Researcher: An aspartate in the middle of an unbroken run of acidic residues marks this site on the target, a SiaC family regulatory phosphoprotein domain-containing protein from Bacteroidota. The binder is a nanobody, numbered sequentially along its chain.

The target sequence is: MNNLEISESITTPAISFNASTGRLFVNGKSIPENVFDFYTPILTWIDEYTSNPPPQTTLELKLEYFNTSSSKRIFDIMKRMEKIAVNELSKVTIIWYYEEDDEDIYFAGNDYKAIMNPKVDFRMVEIDG

The starting nanobody is: EVQLVESGGGLVQPGGSLRLSCAASGFTLSIASMHWVRQAPGKGLEWIGRINFEGILKYAPSLKSLVTISRDNSKNTLYLQMNSLRAEDTATYYCVRRRKIGRGQYIYHWGQGTTVTVSS

Predicted complex (target, then binder):
């Protein structure tokens, strides 16, 4: 299957998903006017990816900020990662990046971590601000 | 209302030790990245160190061997342990909550400070 590449915009994150290596990267801001239009092709790609994933999957989430509607779509991506981990189709690592002193981003990630199945290796990683 | 109240300052002899406290109210201390900063008389602010959301510590390199930051979540209190005190450690000591609220935008909450004087 083909890789998914979407360039960053003022309101949407960059997407860099590599199907063969299992390296999935989301970076930037997520406040799209139409969350459905932005995220539907991403979730469609993810659904195809999860049907035959590589042995290892790493999802990196480096978000400057995001709104409530994006929060649900990000969770939907994570649940698909959880599914392939629980079904032992891929060894899943999720990396949530947060800047020093960014309470909002830190605790958003920590809330996701708290509700993920333990088969997902969910890591909180501090980055320089 | 967020409040930070430092205590434990006073007069100490050179070579002595002192533990400063910072009682936090209006928020749960563990949700914040907390910093200690000091200001010697006639000098600028000097960053001492911080404890982040996961308890990970960083210190100013010049102070790393002399200070320890800790917190007690049950008392909602931040601590600064200082050892081998020298005259140059004479300063007003502040605890600070710095919260990022947007790109390049921060809210700061300062305590009123507690004064440490190191003198014979």
């Amino acid at each position: 299957m083909n890789n998914l590449e979407i360039s960053e915009s003022i309101t949407t994150p960059a997407i860099s998903f590599n199907a063969s290596t299992g390296r999935l990267f989301v970076n930037g801001k997520s406040i799209p006017e139409n969350v459905f239009d932005f995220y539907t092709p991403i979730l469609t790609w993810i659904d195809e990816y999860t049907s035959n994933p590589p042995p290892q999957t790493t999802l990196e989430l480096k978000l400057e900020y995001f709104n409530t509607s994006s929060s649900k779509r990000i969770f939907d991506i994570m649940k698909r990662m959880e599914k392939i981990a629980v079904n032992e189709l891929s060894k899943v690592t999720i990396i949530w990046y947060y800047e020093e002193d960014d309470e909002d981003i830190y605790f958003a990630g920590n809330d996701y971590k708290a509700i993920m199945n333990p088969k997902v290796d969910f890591r909180m990683v501090e980055i320089d601000g | 209302e967020v409040q930070l109240v430092e205590s434990g300052g006073g007069l100490v002899q050179p070579g002595g030790s002192l533990r400063l406290s910072c009682a936090a109210s209006g928020f749960t201390l563990s949700i914040a990245s907390m910093h200690w900063v000091r200001q010697a008389p006639g000098k600028g602010l000097e960053w001492i160190g911080r404890i982040n959301f996961e308890g990970i510590l960083k210190y100013a390199p010049s102070l790393k061997s002399l200070v320890t930051i800790s917190r007690d979540n049950s008392k909602n209190t931040l601590y600064l342990q200082m050892n081998s005190l020298r005259a140059e450690d004479t300063a007003t000591y502040y605890c600070v909550r710095r919260r990022k609220i947007g790109r390049g935008q921060y809210i700061y909450h300062w305590g009123q400070g507690t004064t440490v004087t190191v003198s014979s």

How do they meet?

Modeller: That aspartate is target Asp101, in a stretch from Glu99 to Asp104 that meets basic side chains from the binder's CDR2 and CDR3. Beside it, target Tyr98, Tyr106 and Phe107 offer an aromatic surface. All the structures and effects here are computed predictions, untested by experiment.

Researcher: Each step mutates the reference, the best design so far. Would p.Phe53Trp in CDR2 tighten or loosen the grip on the target?

Modeller: Neither, the predictions suggest, so the reference stays. Binder Phe53 rests against target Tyr98, Asp101, Asp102, Glu103, Tyr106 and Phe107, and the larger tryptophan ring reaches the same residues. Binder Lys58 gains a salt bridge to target Glu126, with no evident benefit.

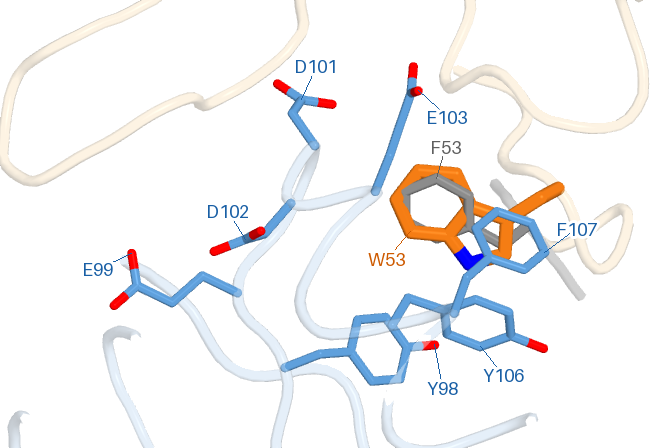
The p.Phe53Trp mutation, old side chain gray and new orange, with target residues including Tyr98, Tyr106 and Phe107 in blue. Each close-up shows one of several predicted models, with close polar atoms joined by dashes; the text counts only contacts that most of the models share.

Researcher: Is binding impaired by p.Phe53Leu?

Modeller: Yes, it is predicted to be severely impaired, and Phe53 stays. Leucine lacks the broad ring that lies across the site, but this complex cannot be modelled reliably, so contacts cannot explain the drop.

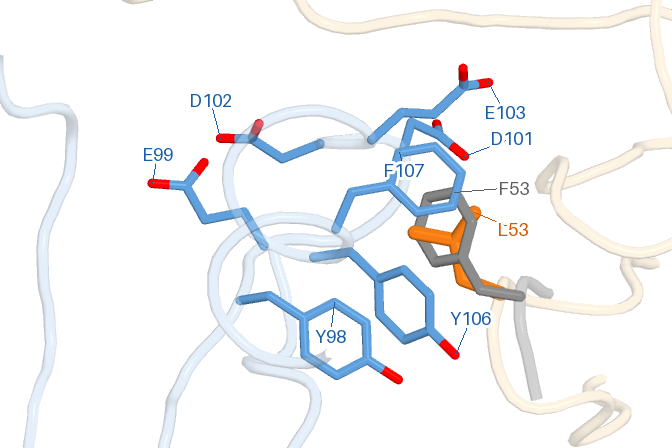
The p.Phe53Leu mutation, with target residues including Asp101, Tyr106 and Phe107.

Researcher: Say whether p.Ile31Arg in CDR1 raises binding.

Modeller: It does in the predictions, and this becomes the reference. Both side chains lie against target Phe107. Arginine may suit an aromatic ring in acidic surroundings because it brings positive charge along with packing, though no new salt bridge appears.

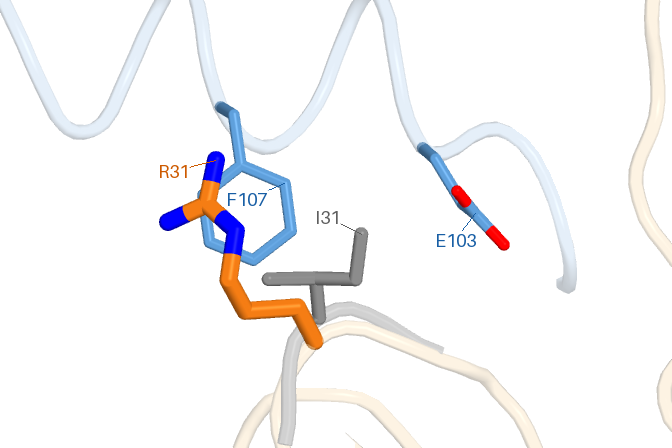
The p.Ile31Arg mutation beside target Glu103 and Phe107.

Researcher: What does p.Ile107Glu in the binder's CDR3 do to affinity?

Modeller: Nothing meaningful; predicted affinity holds steady and the reference is unchanged. Neither isoleucine nor glutamate keeps up a contact with the target, which may be why the added negative charge is tolerated.

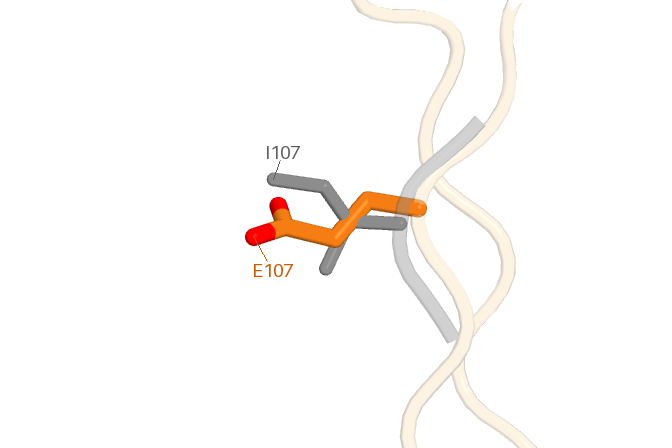
The p.Ile107Glu mutation, with no target residue near enough to draw.

Researcher: Would p.Arg99Lys in CDR3 tighten or loosen the grip?

Modeller: Likely neither, as modelled, so Arg99 stays. This binder arginine leans on target Glu103 and forms salt bridges with it and Asp104. Lysine keeps the packing and the charge but loses the bridges, suggesting that a nearby positive charge may be enough.

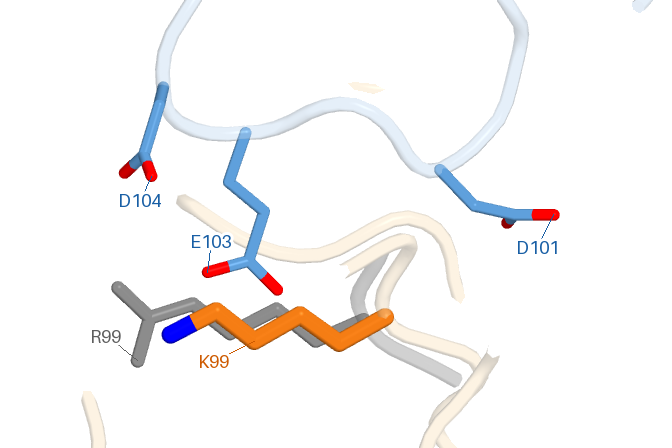
The p.Arg99Lys mutation with target Asp101, Glu103 and Asp104.

Researcher: Is binding impaired by p.Glu54Tyr in CDR2?

Modeller: Yes, the predicted loss is large, and the mutation is dropped. Binder Glu54 both touches and hydrogen-bonds to target Tyr106. Tyrosine still touches it and also reaches target Met124, but the hydrogen bond is gone. The extra bulk seems a poor substitute for that polar link.

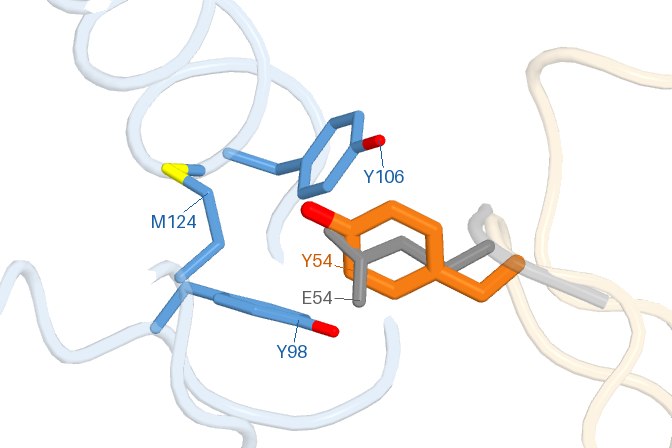
The p.Glu54Tyr mutation with target Tyr98, Tyr106 and Met124.

Researcher: Say whether p.Phe53Val raises binding.

Modeller: It doesn't; computed binding is flat, and the reference keeps Phe53. Of the ring's partners, valine retains only target Tyr106. However, binder Glu54 gains a hydrogen bond to target Tyr98, while binder Ser33 and Arg103 gain backbone hydrogen bonds to target Glu103 and Glu64, respectively. These may offset the lost packing, so an aromatic ring is not the only workable choice.

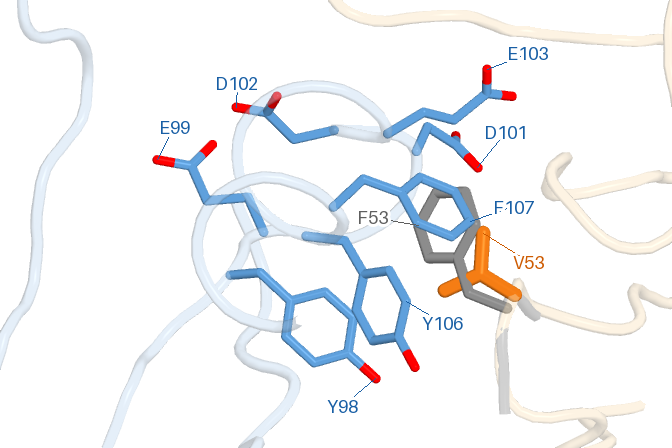
The p.Phe53Val mutation, with target residues including Tyr98, Glu103 and Tyr106.

Researcher: What does p.Arg50Ala in CDR2 do to affinity?

Modeller: It lowers predicted affinity, so Arg50 stays. The binder arginine forms salt bridges with target Glu100 and Glu126, whereas short, neutral alanine makes no lasting contact. Binder Lys58 picks up target Glu126, apparently without making up the difference.

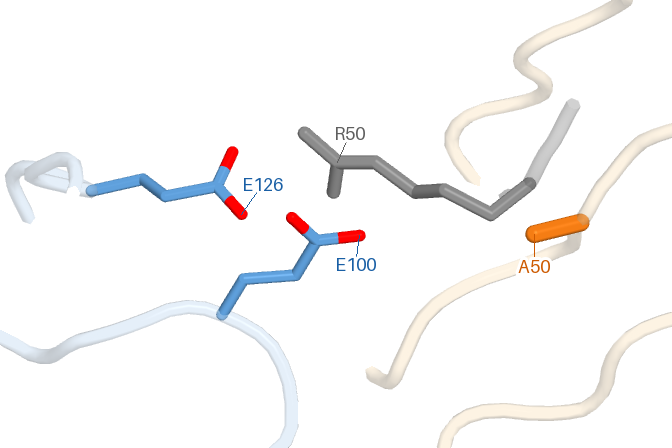
The p.Arg50Ala mutation with target Glu100 and Glu126.

Researcher: Would p.Arg31Leu in CDR1 tighten or loosen the grip?

Modeller: Loosen it, by prediction, and Arg31 is retained. Leucine sits against target Phe107 just as arginine does. With both isoleucine and leucine trailing arginine, the advantage probably lies in its charge or reach, beyond simple hydrophobic contact.

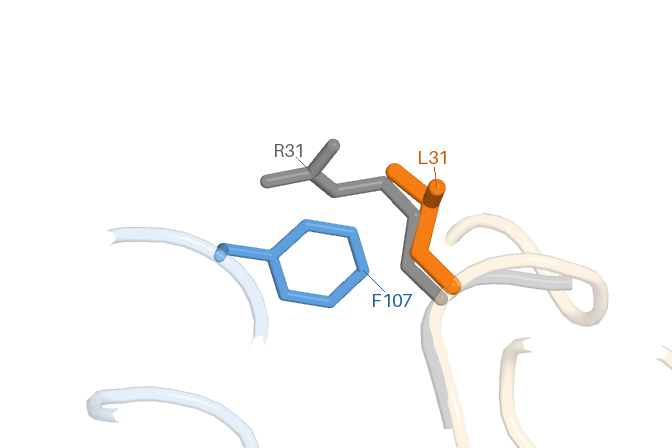
The p.Arg31Leu mutation beside target Phe107.

Researcher: Is binding impaired by p.Arg98Tyr in the binder's CDR3?

Modeller: Yes, modelled binding falls steeply, and the reference stands. Binder Arg98 lies against target Asp101 and pairs with its charge; tyrosine only grazes Asp101 and Glu103. Binder Lys58 also switches its salt bridge from target Asp128 to Glu100. A rigid, neutral ring probably fits this acidic spot less well than a flexible cation.

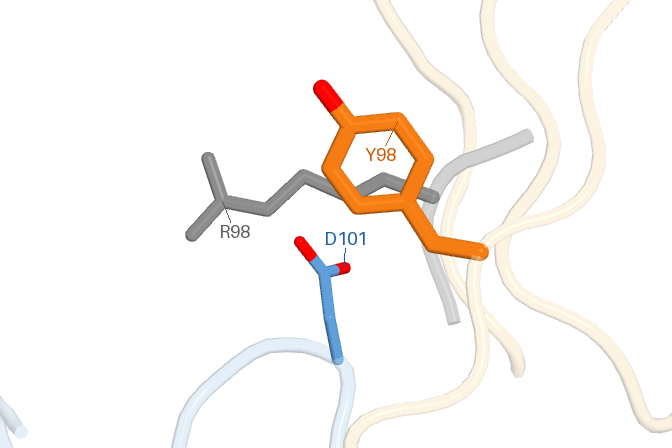
The p.Arg98Tyr mutation beside target Asp101.

Researcher: Say whether p.Arg97Gly in CDR3 raises binding.

Modeller: It doesn't; it lowers predicted binding sharply and is discarded. Binder Arg97 forms a salt bridge with target Glu103. Glycine removes that side chain and may make the loop floppier, but the mutant's placement on the target is too uncertain to confirm a cause.

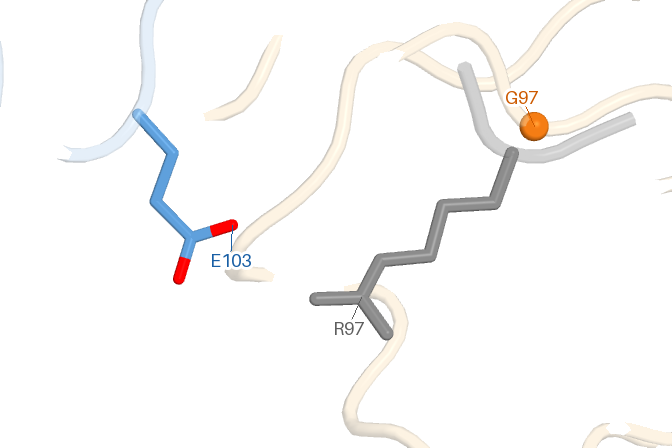
The p.Arg97Gly mutation beside target Glu103.

Researcher: What does p.Tyr108Asp in CDR3 do to affinity?

Modeller: It raises predicted affinity, giving a new reference that also carries Arg31. Neither tyrosine nor aspartate engages the target consistently. Elsewhere, binder Lys100 settles against target Asp101, while binder Arg98 loses its salt bridge to that residue. The loop may be shifting, but these contacts do not clearly explain the gain.

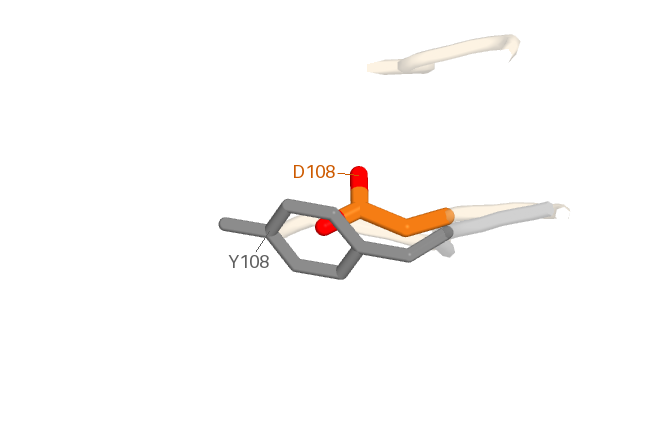
The p.Tyr108Asp mutation, with no target residue close enough to show.

Researcher: Would p.Lys100Asn in CDR3 tighten or loosen the grip?

Modeller: It is expected to loosen it, so Lys100 stays. This binder lysine lies along target Glu99, Asp101 and Asp102, with a salt bridge to Glu99 and a backbone-to-backbone hydrogen bond with Asp101. Asparagine keeps that backbone bond and the packing against the aspartates, and hydrogen-bonds to target Glu99 and the backbone of Glu100. Yet the salt bridge goes, as does the one between binder Arg103 and target Glu64. Neutral hydrogen bonds seem not to replace those charge pairs.

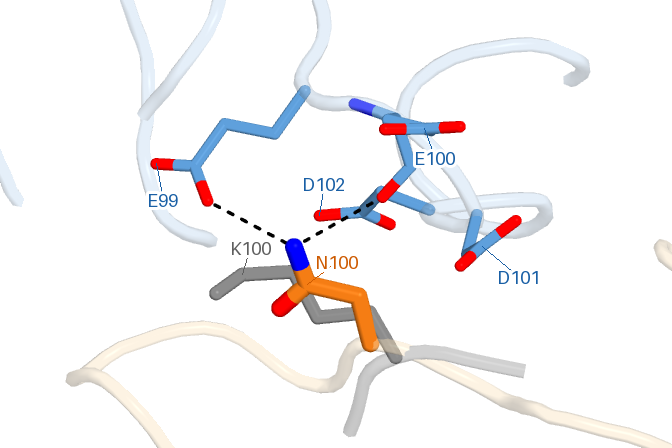
The p.Lys100Asn mutation with target Glu99, Glu100, Asp101 and Asp102.

Researcher: Is binding impaired by p.Phe53Leu on the reference carrying Arg31 and Asp108?

Modeller: Yes, heavily in the predictions, and Phe53 stays again. Leucine touches target Asp101, Glu103 and Tyr106 but loses Tyr98, Asp102 and Phe107. Also lost are binder Asn52's hydrogen bond to target Tyr98, binder Lys58's salt bridge to target Asp128, and binder Lys100's packing against target Asp101. Since the smaller valine is tolerated in an earlier step, size alone cannot explain this; how the neighbouring contacts respond may matter more.

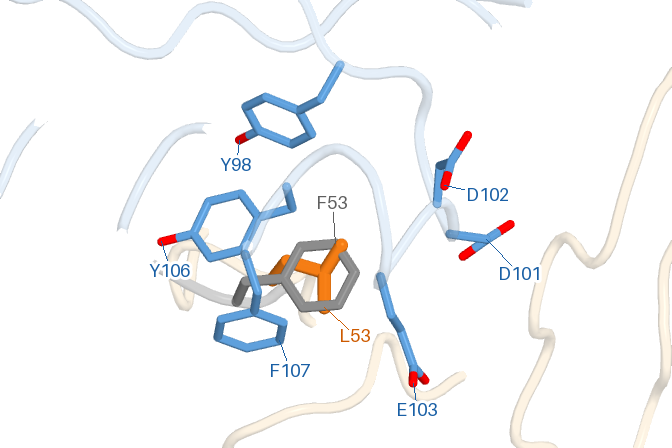
The p.Phe53Leu mutation, with target residues including Tyr98, Asp102 and Phe107.

Researcher: Say whether p.Ser33Gly in CDR1 raises binding.

Modeller: It does, as computed, and the mutation joins the reference. Binder Ser33 touches and hydrogen-bonds to target Asp101, whereas glycine only brushes Asp101 and Glu103. Binder Lys100 also stops packing against Asp101. Those losses do not explain an improvement, though glycine might relieve crowding or free the backbone.

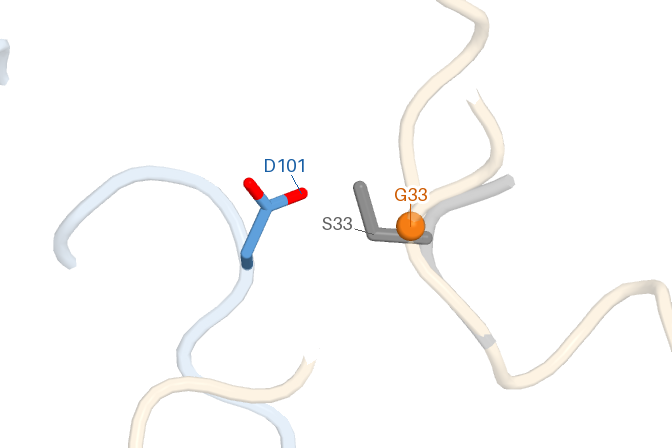
The p.Ser33Gly mutation beside target Asp101.

Researcher: What does p.Leu29Ile in CDR1 do to affinity?

Modeller: Nothing meaningful is predicted, and Leu29 stays. The side chains are similar in size and hydrophobicity, and neither maintains contact with the target.

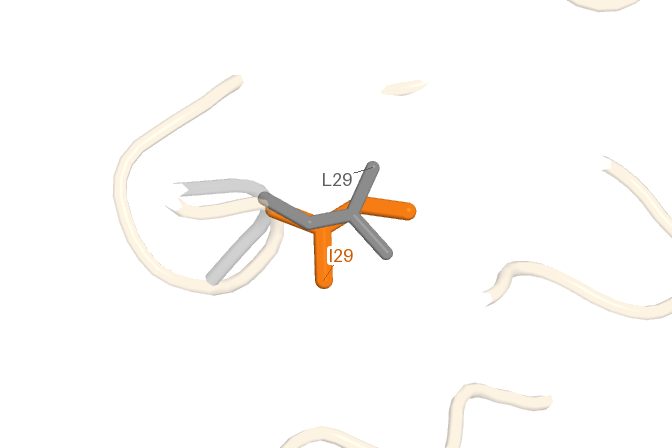
The p.Leu29Ile mutation, with no target residue within drawing range.

Researcher: Which design comes out best overall?

Modeller: The one carrying p.Ile31Arg, p.Ser33Gly and p.Tyr108Asp. It is predicted to bind far better than the start, and its interface is modelled with confidence.

Its sequence is: EVQLVESGGGLVQPGGSLRLSCAASGFTLSRAGMHWVRQAPGKGLEWIGRINFEGILKYAPSLKSLVTISRDNSKNTLYLQMNSLRAEDTATYYCVRRRKIGRGQYIDHWGQGTTVTVSS

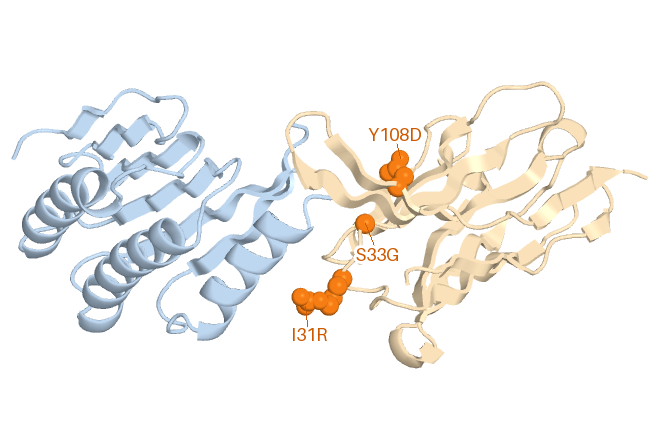
The whole final complex, target pale blue and binder pale orange, with side chains that differ from the start as orange spheres.

Researcher: So what does this target want from a binder?

Modeller: The predictions favor well-placed positive side chains facing its acidic residues: binder Arg50 at target Glu100 and Glu126, Arg97 at Glu103, Arg98 at Asp101, and Lys100 at Glu99. The neutral replacements tried at those positions are best avoided, while binder position 99 accepts arginine or lysine. Placement seems to matter more than net charge, since acidic residues away from direct contact are tolerated at binder position 107 and favored at 108.

At the aromatic surface, they favor binder Arg31 over isoleucine or leucine against target Phe107, and hydrogen-bonding Glu54 over tyrosine against target Tyr106. Binder Phe53 spans the aromatic and acidic parts of the site; tryptophan or valine does about as well, but leucine is one to avoid. At binder position 33, next to target Asp101, the predictions favor glycine over serine, even at the cost of a hydrogen bond.